A binder to this site on a bacterial HicA family toxin, from a type II toxin-antitoxin system, faces a mixed chemical problem. Exposed hydrophobic side chains lie among charged and polar ones, across strands, loops and a helix, and any polar group that gets buried needs a partner to replace water.

The target: MKLPVVSSADVERVLKKTGFKYAPKRERGSHKAFYKEESGKKRLVIVPERKSIPKGTLMAILEQAGLSREEFIEILKR

The starting nanobody: QVQLVESGGGLVQAGGSLRLSCAASGFDVSSSVFHWYRQAPGKEREWVAAILPVDGGTHYADSVKGRFTISRDNAKNTVYLQMNSLKPEDTAVYYCNVQDLTTGRWSNNYWGQGTQVTVSS

Computed backbone of the complex, before any changes:
């Protein structure tokens, strides 16, 4: 399944829909931190502020978020 | 090209301390996000801590906050995890992982081979 070209705003929207919360306290650079607690585990996802997220970076973000490529695309369409 | 080598694991009694090291080569530790993950037998890998580039902001899982400290030494191109007040539930193989935020060239999540930490009661 082919990954679409997406912005950081698109990724953030998907993260929020899947229960991630923005962690604004510590970020001053061109990236944002999001976290989610699930079944006693905490996930941290770091998203660079970009109009177009490189494919390798997106795959790493999805792995950190615990999202498959298919889940991401499905949620992105909502 | 990119290599991560973890070290510093071992057997320690509850309440003890260990410092894990992640020696990086093929890139500059100051420009990337580093994570520590751990995996106990029969369990899924769980995120432990991260250190961000630039200002060096740190993040921790709730189960280790206040006990573990992630840091980096740019001169040695090495990231550390100082683990204090260790508990038996901290027993796991600890992995270092690097995330490239800029190019996406090697952000397929480079992982080290892991270092075993065993905490006896």
């Amino acid at each position: 399944m082919k990954l679409p070209v997406v912005s950081s705003a698109d990724v953030e929207r998907v993260l929020k829909k899947t229960g991630f919360k923005y962690a604004p306290k510590r970020e001053r650079g061109s990236h944002k931190a999001f976290y989610k607690e699930e079944s006693g585990k905490k996930r941290l996802v770091i998203v660079p502020e970009r109009k177009s997220i490189p494919k390798g970076t997106l795959m790493a973000i999805l792995e950190q978020a615990g999202l498959s490529r298919e889940e991401f695309i499905e949620i992105l369409k909502r | 090209q990119v290599q991560l080598v973890e070290s510093g694991g071992g057997l320690v009694q509850a309440g003890g301390s260990l410092r894990l090291s992640c020696a990086a080569s093929g890139f500059d530790v100051s420009s990337s996000v580093f994570h520590w993950y751990r995996q106990a037998p029969g369990k899924e890998r769980e995120w432990v801590a991260a250190i961000l580039p630039v200002d060096g902001g740190t993040h921790y899982a709730d189960s280790v906050k206040g006990r573990f400290t992630i840091s980096r030494d740019n001169a040695k191109n090495t990231v550390y995890l100082q683990m204090n007040s260790l508990k038996p539930e901290d027993t796991a193989v600890y992995y270092c992982n690097v995330q490239d935020l800029t190019t996406g060239r090697w952000s397929n999540n480079y992982w080290g081979q892991g270092t075993q930490v065993t905490v006896s009661s």

Numbering ran sequentially along each chain, with no antibody scheme, and all mutations were in the binder. Every structure and binding outcome here was computed, and none was measured.

The first variant changed G to P at position 104 and S to H at position 107, both in CDR3. G104 had grazed target P54, G56 and T57, and S107 target G56 and A60. The pair was predicted to be harmless, and the start remained the current lead. P104 rested on target P54 and H107 found no steady partner, while CDR2 lost contact with target E27.

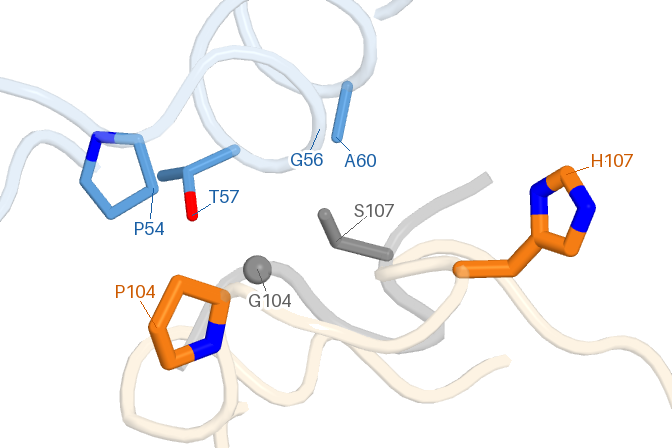
G to P at 104 and S to H at 107 near target P54, G56, T57 and A60, with old side chains gray, new ones orange and target residues blue. Dashes in these pictures mark polar contacts in a single prediction; the description keeps to bonds found in a majority of the models.

Next came L to I at position 52 in CDR2, with W to E at 106 and Y to R at 110 in CDR3. L52 had packed against target E27, H31 and I46; neither aromatic had a steady contact. This variant was expected to be a stronger binder and became the current lead. I52 kept target H31 and I46, while the new charges only skimmed the helix. Binder G104 gained a backbone hydrogen bond with target G56, and binder W111 bonded to target E63, so the loop may have settled better.

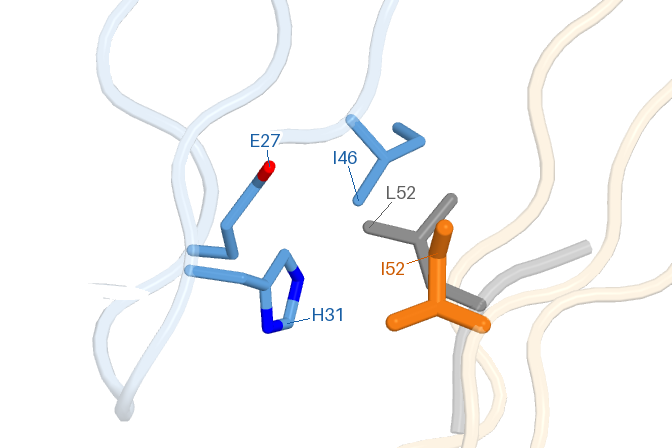
L to I at 52 beside target E27, H31 and I46.

A to Y at position 50 and D to N at 55, in CDR2, joined G to S at 104. A50 had brushed target L44, D55 had brushed target R28, and G104 held its new backbone bond. The variant ranked far lower, with no reliable binding arrangement. Crowding by tyrosine or the loss of glycine could have been responsible.

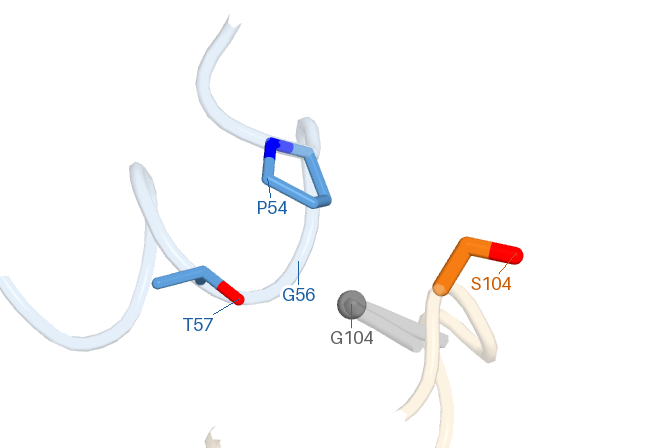
G to S at 104, laid onto the earlier pose near target P54, G56 and T57.

In CDR3, L to F at position 101 came with T to S at 102. L101 had packed against target I46 and P48 and bonded through its backbone to R50; T102 had grazed target R50 and P54. The result was a predicted loss. F101 additionally reached target H31 and T57, but binder residues 99, 100 and 104 lost hydrogen bonds to the target. The larger ring may have displaced the loop.

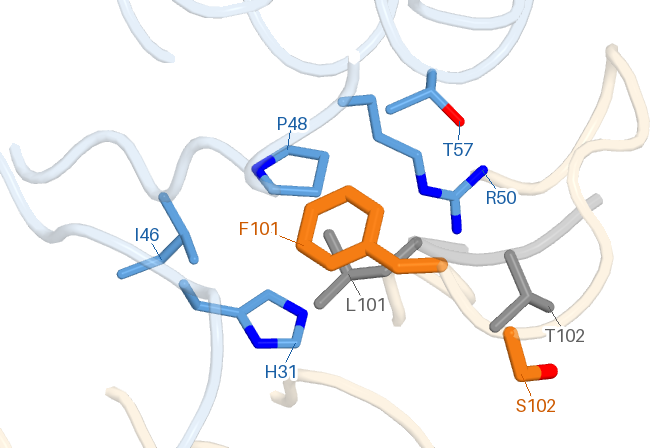
L to F at 101 and T to S at 102, with target H31, I46, P48, R50 and T57.

Another variant combined D to R at position 100, G to D at 104 and R to Y at 110. The backbones of D100 and G104 had bonded to target T57 and G56, respectively, and R110 had skimmed target M59, A60 and E63. It was expected to be a much weaker binder, and no dependable complex emerged. With three charges altered, the cause stayed unclear.

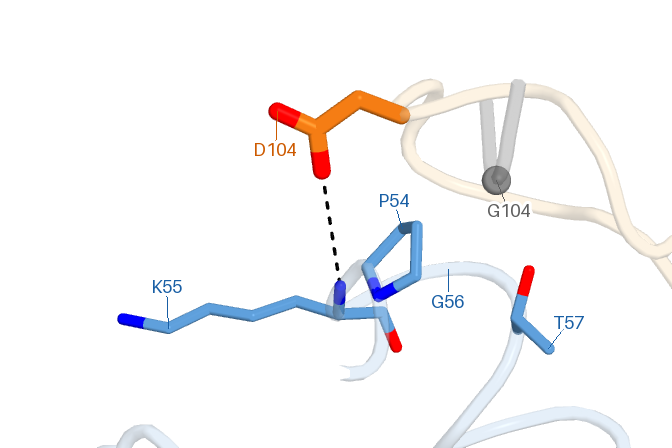
G to D at 104 near target P54, K55, G56 and T57.

V to S at position 33 in CDR1 was paired with T to P at 102. V33 had packed against target I46, and T102 lay lightly against target R50 and P54. The pair was predicted to be very harmful, leaving the docking uncertain. Serine offers isoleucine little nonpolar surface, and proline may have distorted CDR3.

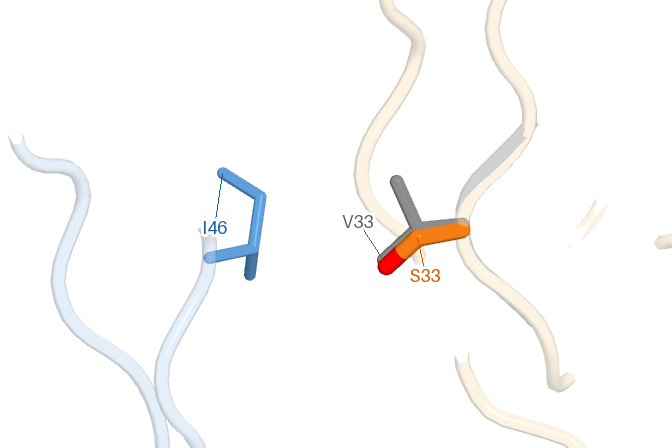
V to S at 33, laid onto the earlier pose beside target I46.

V to Y at position 33, L to Y at 101 and G to N at 104 followed. The valine and leucine had shared target I46, and the glycine had bonded to target G56. Predicted binding diminished sharply, without a convincing placement. All three replacements were bulkier and perhaps overfilled the interface.

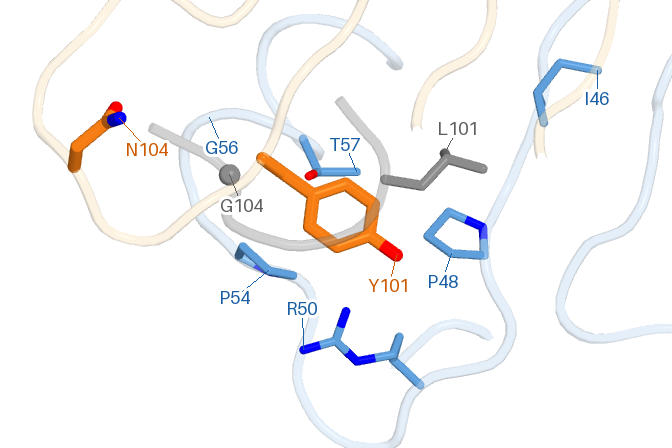
L to Y at 101 and G to N at 104, laid onto the earlier pose by target I46, P48, R50, P54, G56 and T57.

The next mutations were A to P at position 50, I to R at 52 and N to S at 97. I52 had covered target H31 and I46, while A50 and N97 had grazed target L44 and E63, respectively. The variant ranked far lower and could not be docked with confidence. A charge beside a hydrophobic patch and a proline within a strand were both plausible liabilities.

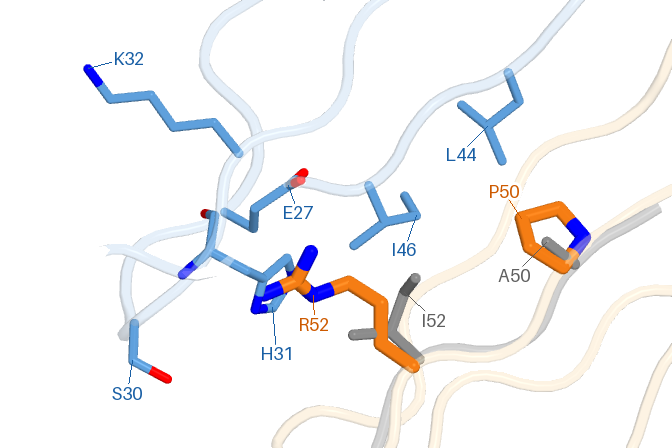
I to R at 52 and A to P at 50, laid onto the earlier pose by target E27, S30, H31, K32, L44 and I46.

V to G at position 33, I to V at 52 and G to A at 104 again involved residues touching target I46, H31 and G56. They were predicted to be harmful. V52 preserved the packing, but G33 hardly reached target I46 and A104 lacked the bond to target G56. Either loss could have mattered.

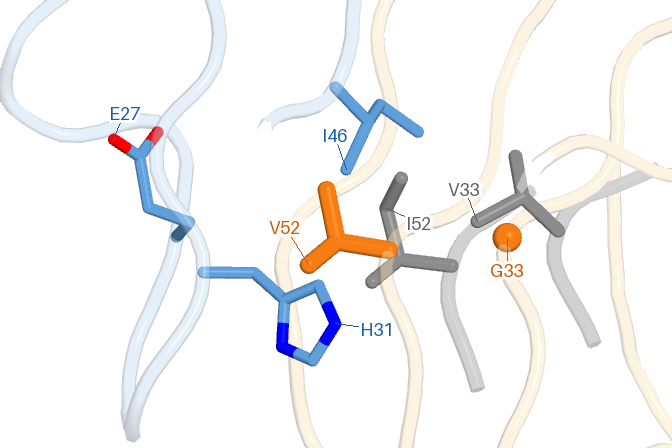
I to V at 52 and V to G at 33, with target E27, H31 and I46.

D to A at position 100 accompanied R to Y at 110, replacing the backbone partner of target T57 and an arginine near target E63. A large predicted loss followed, with no trustworthy complex. Alanine could in principle make the same backbone bond, and the start had carried Y110, so the contacts gave no clear explanation.

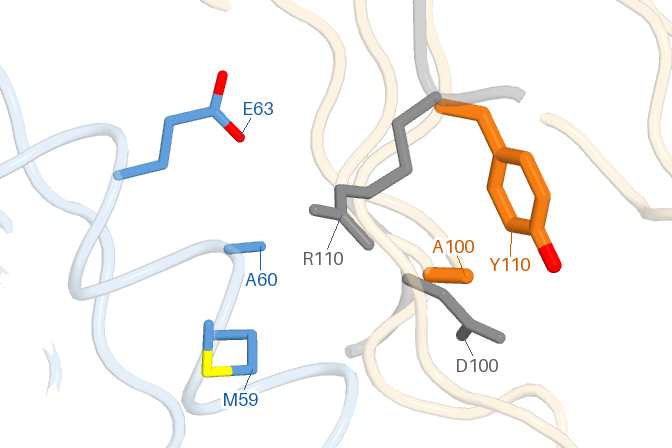
R to Y at 110 and D to A at 100, with target M59, A60 and E63.

Q to H at position 99 in CDR3 was tried with D to S at 100. Q99 had bridged the target's strand and helix, bonding to the I46 backbone and to Q64 while touching A60; D100 had bonded to target T57. The variant was expected to be a far weaker binder and found no secure placement. Histidine probably could not reproduce the reach of glutamine's amide.

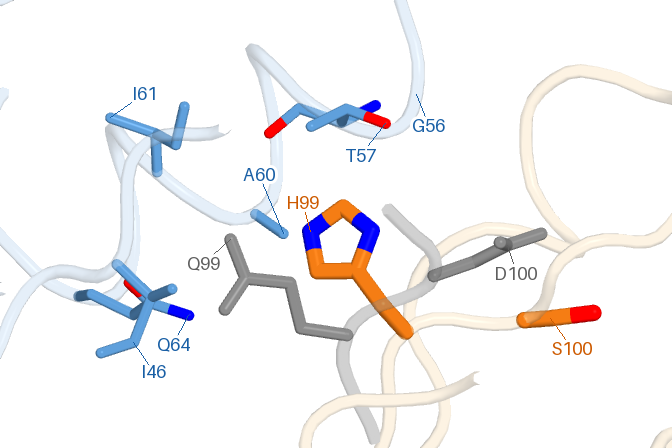
Q to H at 99 and D to S at 100, laid onto the earlier pose by target I46, G56, T57, A60, I61 and Q64.

D to P at position 100 came with T to S at 103, where threonine had just brushed target P54. The pair was predicted to boost binding and gave the new current lead. P100 retained the aspartate's backbone bond to target T57. Binder E106 now packed against target L3 and M59 and formed a salt bridge with R69, while binder R110 paired with target E63. Proline may have stiffened CDR3 in a suitable shape, though serine's share was not isolated.

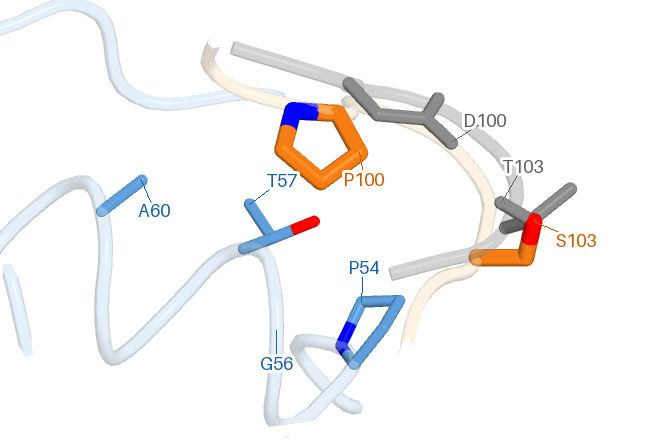
D to P at 100 and T to S at 103, with target P54, G56, T57 and A60.

P to N at position 100 and E to Q at 106 then replaced the partners of target T57 and of target L3, M59 and R69. The variant ranked far lower. N100 only grazed target T57, Q106 had no steady contact, and binder G104 lost its bond. Losing both rigidity and a negative charge plausibly loosened the loop.

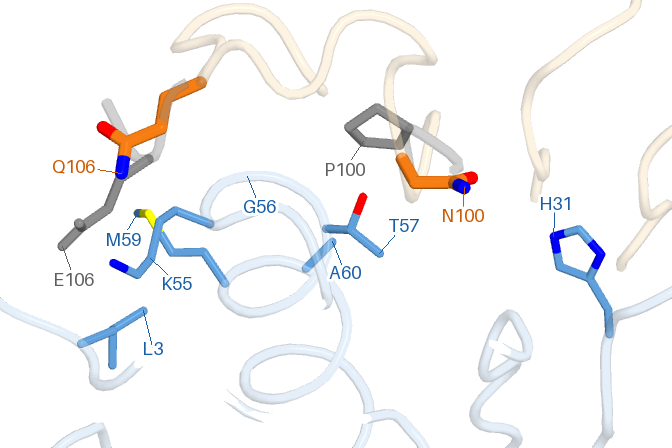
E to Q at 106 and P to N at 100, with target L3, H31, K55, G56, T57, M59 and A60.

L to N at position 101 was combined with R to M at 110. L101 had engaged target P48 and R50, and R110 target A60 and E63. These mutations were predicted to diminish binding greatly. N101 made only glancing contacts and M110 no lasting ones, consistent with the loss of a hydrophobic anchor and a salt bridge.

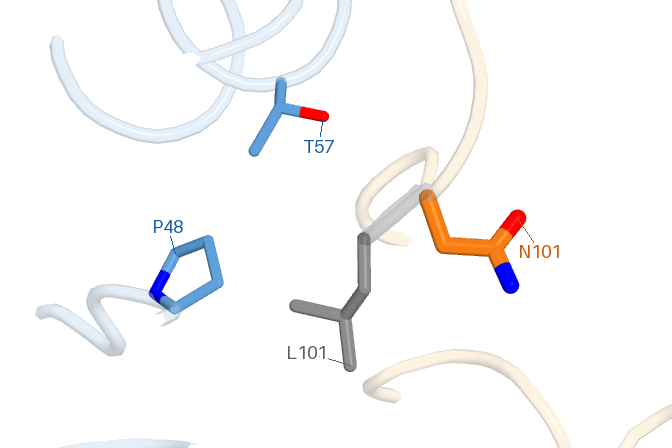
L to N at 101 beside target P48 and T57.

H to P at position 35 in CDR1 joined T to H at 102 and R to G at 110. H35 had bonded to target Q64, T102 had skimmed target R50, P54 and T57, and R110 had paired with target E63. The predicted loss was large, and the complex unresolved. Two polar links to the helix were removed, and proline may also have disturbed the nanobody's strand.

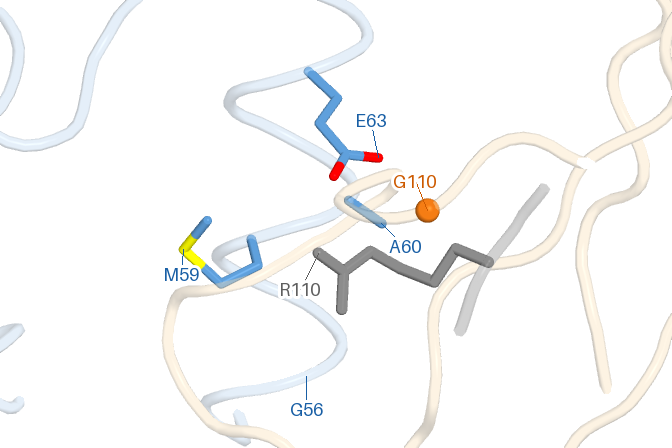
R to G at 110, laid onto the earlier pose by target G56, M59, A60 and E63.

I to Y at position 52, Q to I at 99 and P to T at 100 replaced the residue against target E27, H31 and I46, the bridging glutamine, and the partner of target T57. The variant ranked far lower. It docked differently, with Y52 taking over the bond to the target I46 backbone. The added bulk and missing amide may have made the earlier arrangement untenable.

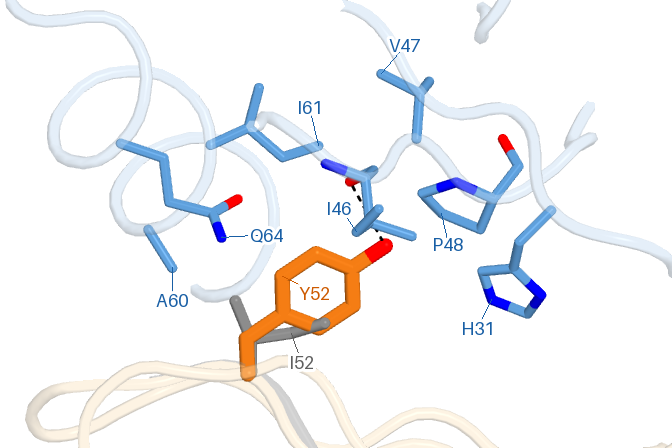
I to Y at 52, with the old binder laid onto the new pose by target H31, I46, V47, P48, A60, I61 and Q64.

Q to L at position 99 and S to L at 103 replaced that same glutamine and a serine grazing target P54 and T57. The pair was predicted to be strongly harmful. L99 packed against target T57 and A60 but could bond to neither I46 nor Q64, and L103 found no steady partner. Nonpolar packing seemed a poor substitute for the amide.

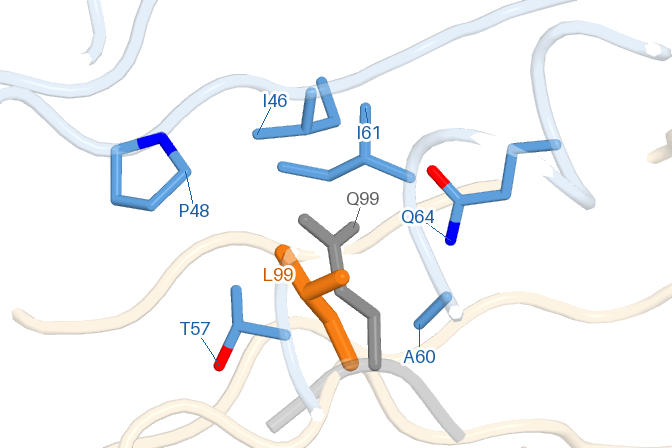
Q to L at 99 among target I46, P48, T57, A60, I61 and Q64.

G to D at position 104 and E to P at 106 altered the partners of target G56 and of target L3, M59 and R69. The variant was expected to be a weaker binder. D104 rested on target P54 and P106 kept only target M59. Binder S103 gained backbone bonds to target G56 and T57, apparently too little to offset losses that included the salt bridge.

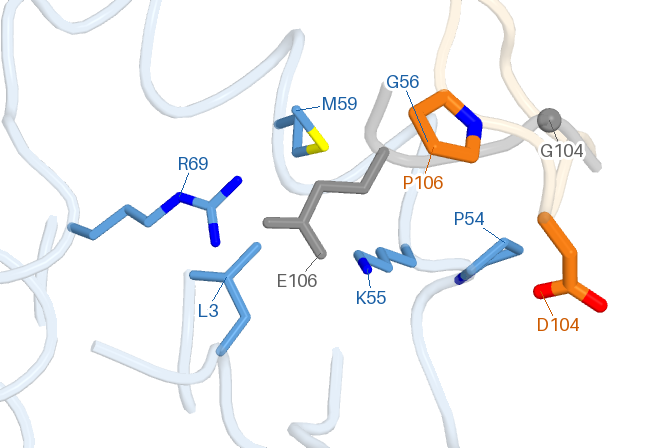
E to P at 106 and G to D at 104, with target L3, P54, K55, G56, M59 and R69.

P to S at position 53 and G to E at 57, in CDR2, came with R to K at 105. Neither CDR2 residue had a steady contact, and R105 had brushed target G56. The outcome was a predicted gain, making this the current lead. E57 formed a salt bridge with target K25 and a hydrogen bond to H31, although binder I52 slipped off target I46. S53 and K105 added no contacts, so the glutamate was the likeliest contributor, though it was never tested alone.

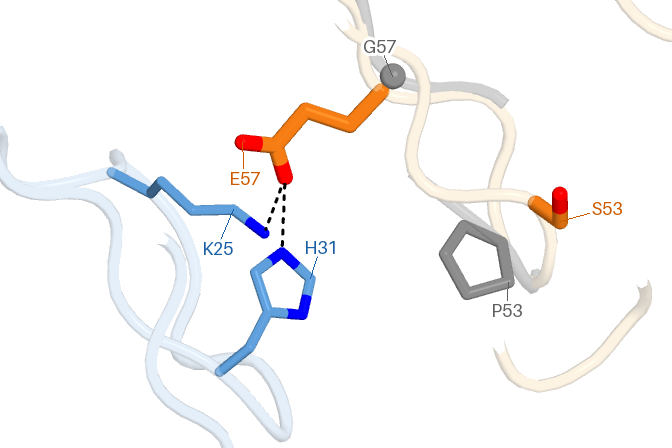
G to E at 57 and P to S at 53, with target K25 and H31.

This variant was the best overall. It carried I52, S53, E57, P100, S103, K105, E106 and R110, ranked far higher than the start, and had a confidently predicted interface.

The final sequence: QVQLVESGGGLVQAGGSLRLSCAASGFDVSSSVFHWYRQAPGKEREWVAAIISVDGETHYADSVKGRFTISRDNAKNTVYLQMNSLKPEDTAVYYCNVQPLTSGKESNNRWGQGTQVTVSS

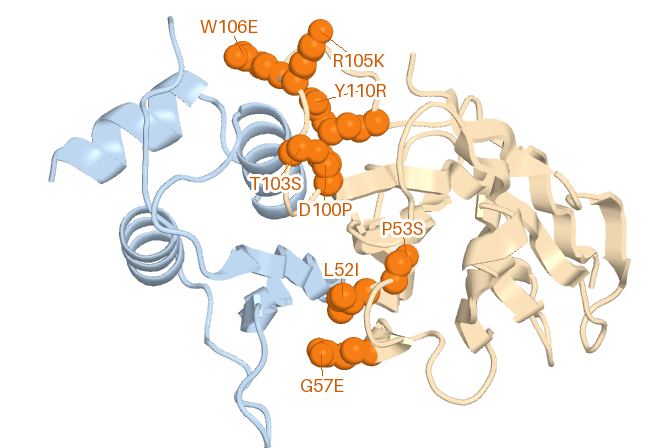
The final complex, with the target pale blue, the binder pale orange and side chains differing from the start as orange spheres.

The predictions favored moderately sized nonpolar side chains at binder positions 33, 52 and 101, against target I46, H31 and P48, with framework W47 covering target Y35 and L44. Beside them, binder Q99 and H35 supplied hydrogen bonds to target Q64, and Q99 also secured the I46 backbone. CDR3 did best with proline at 100 and glycine at 104, presenting its backbone to target T57 and G56. Around the rim, complementary charges were favored: binder E57, E106 and R110 against target K25, R69 and E63, and framework E46 and D62 against target K41 and K42.

Although mutations were always tested in groups, the predictions argued against aromatics or polar replacements at the nonpolar positions, losing the amide at 99, adding a side chain at 104 once its backbone bond had formed, and removing the rim's paired charges.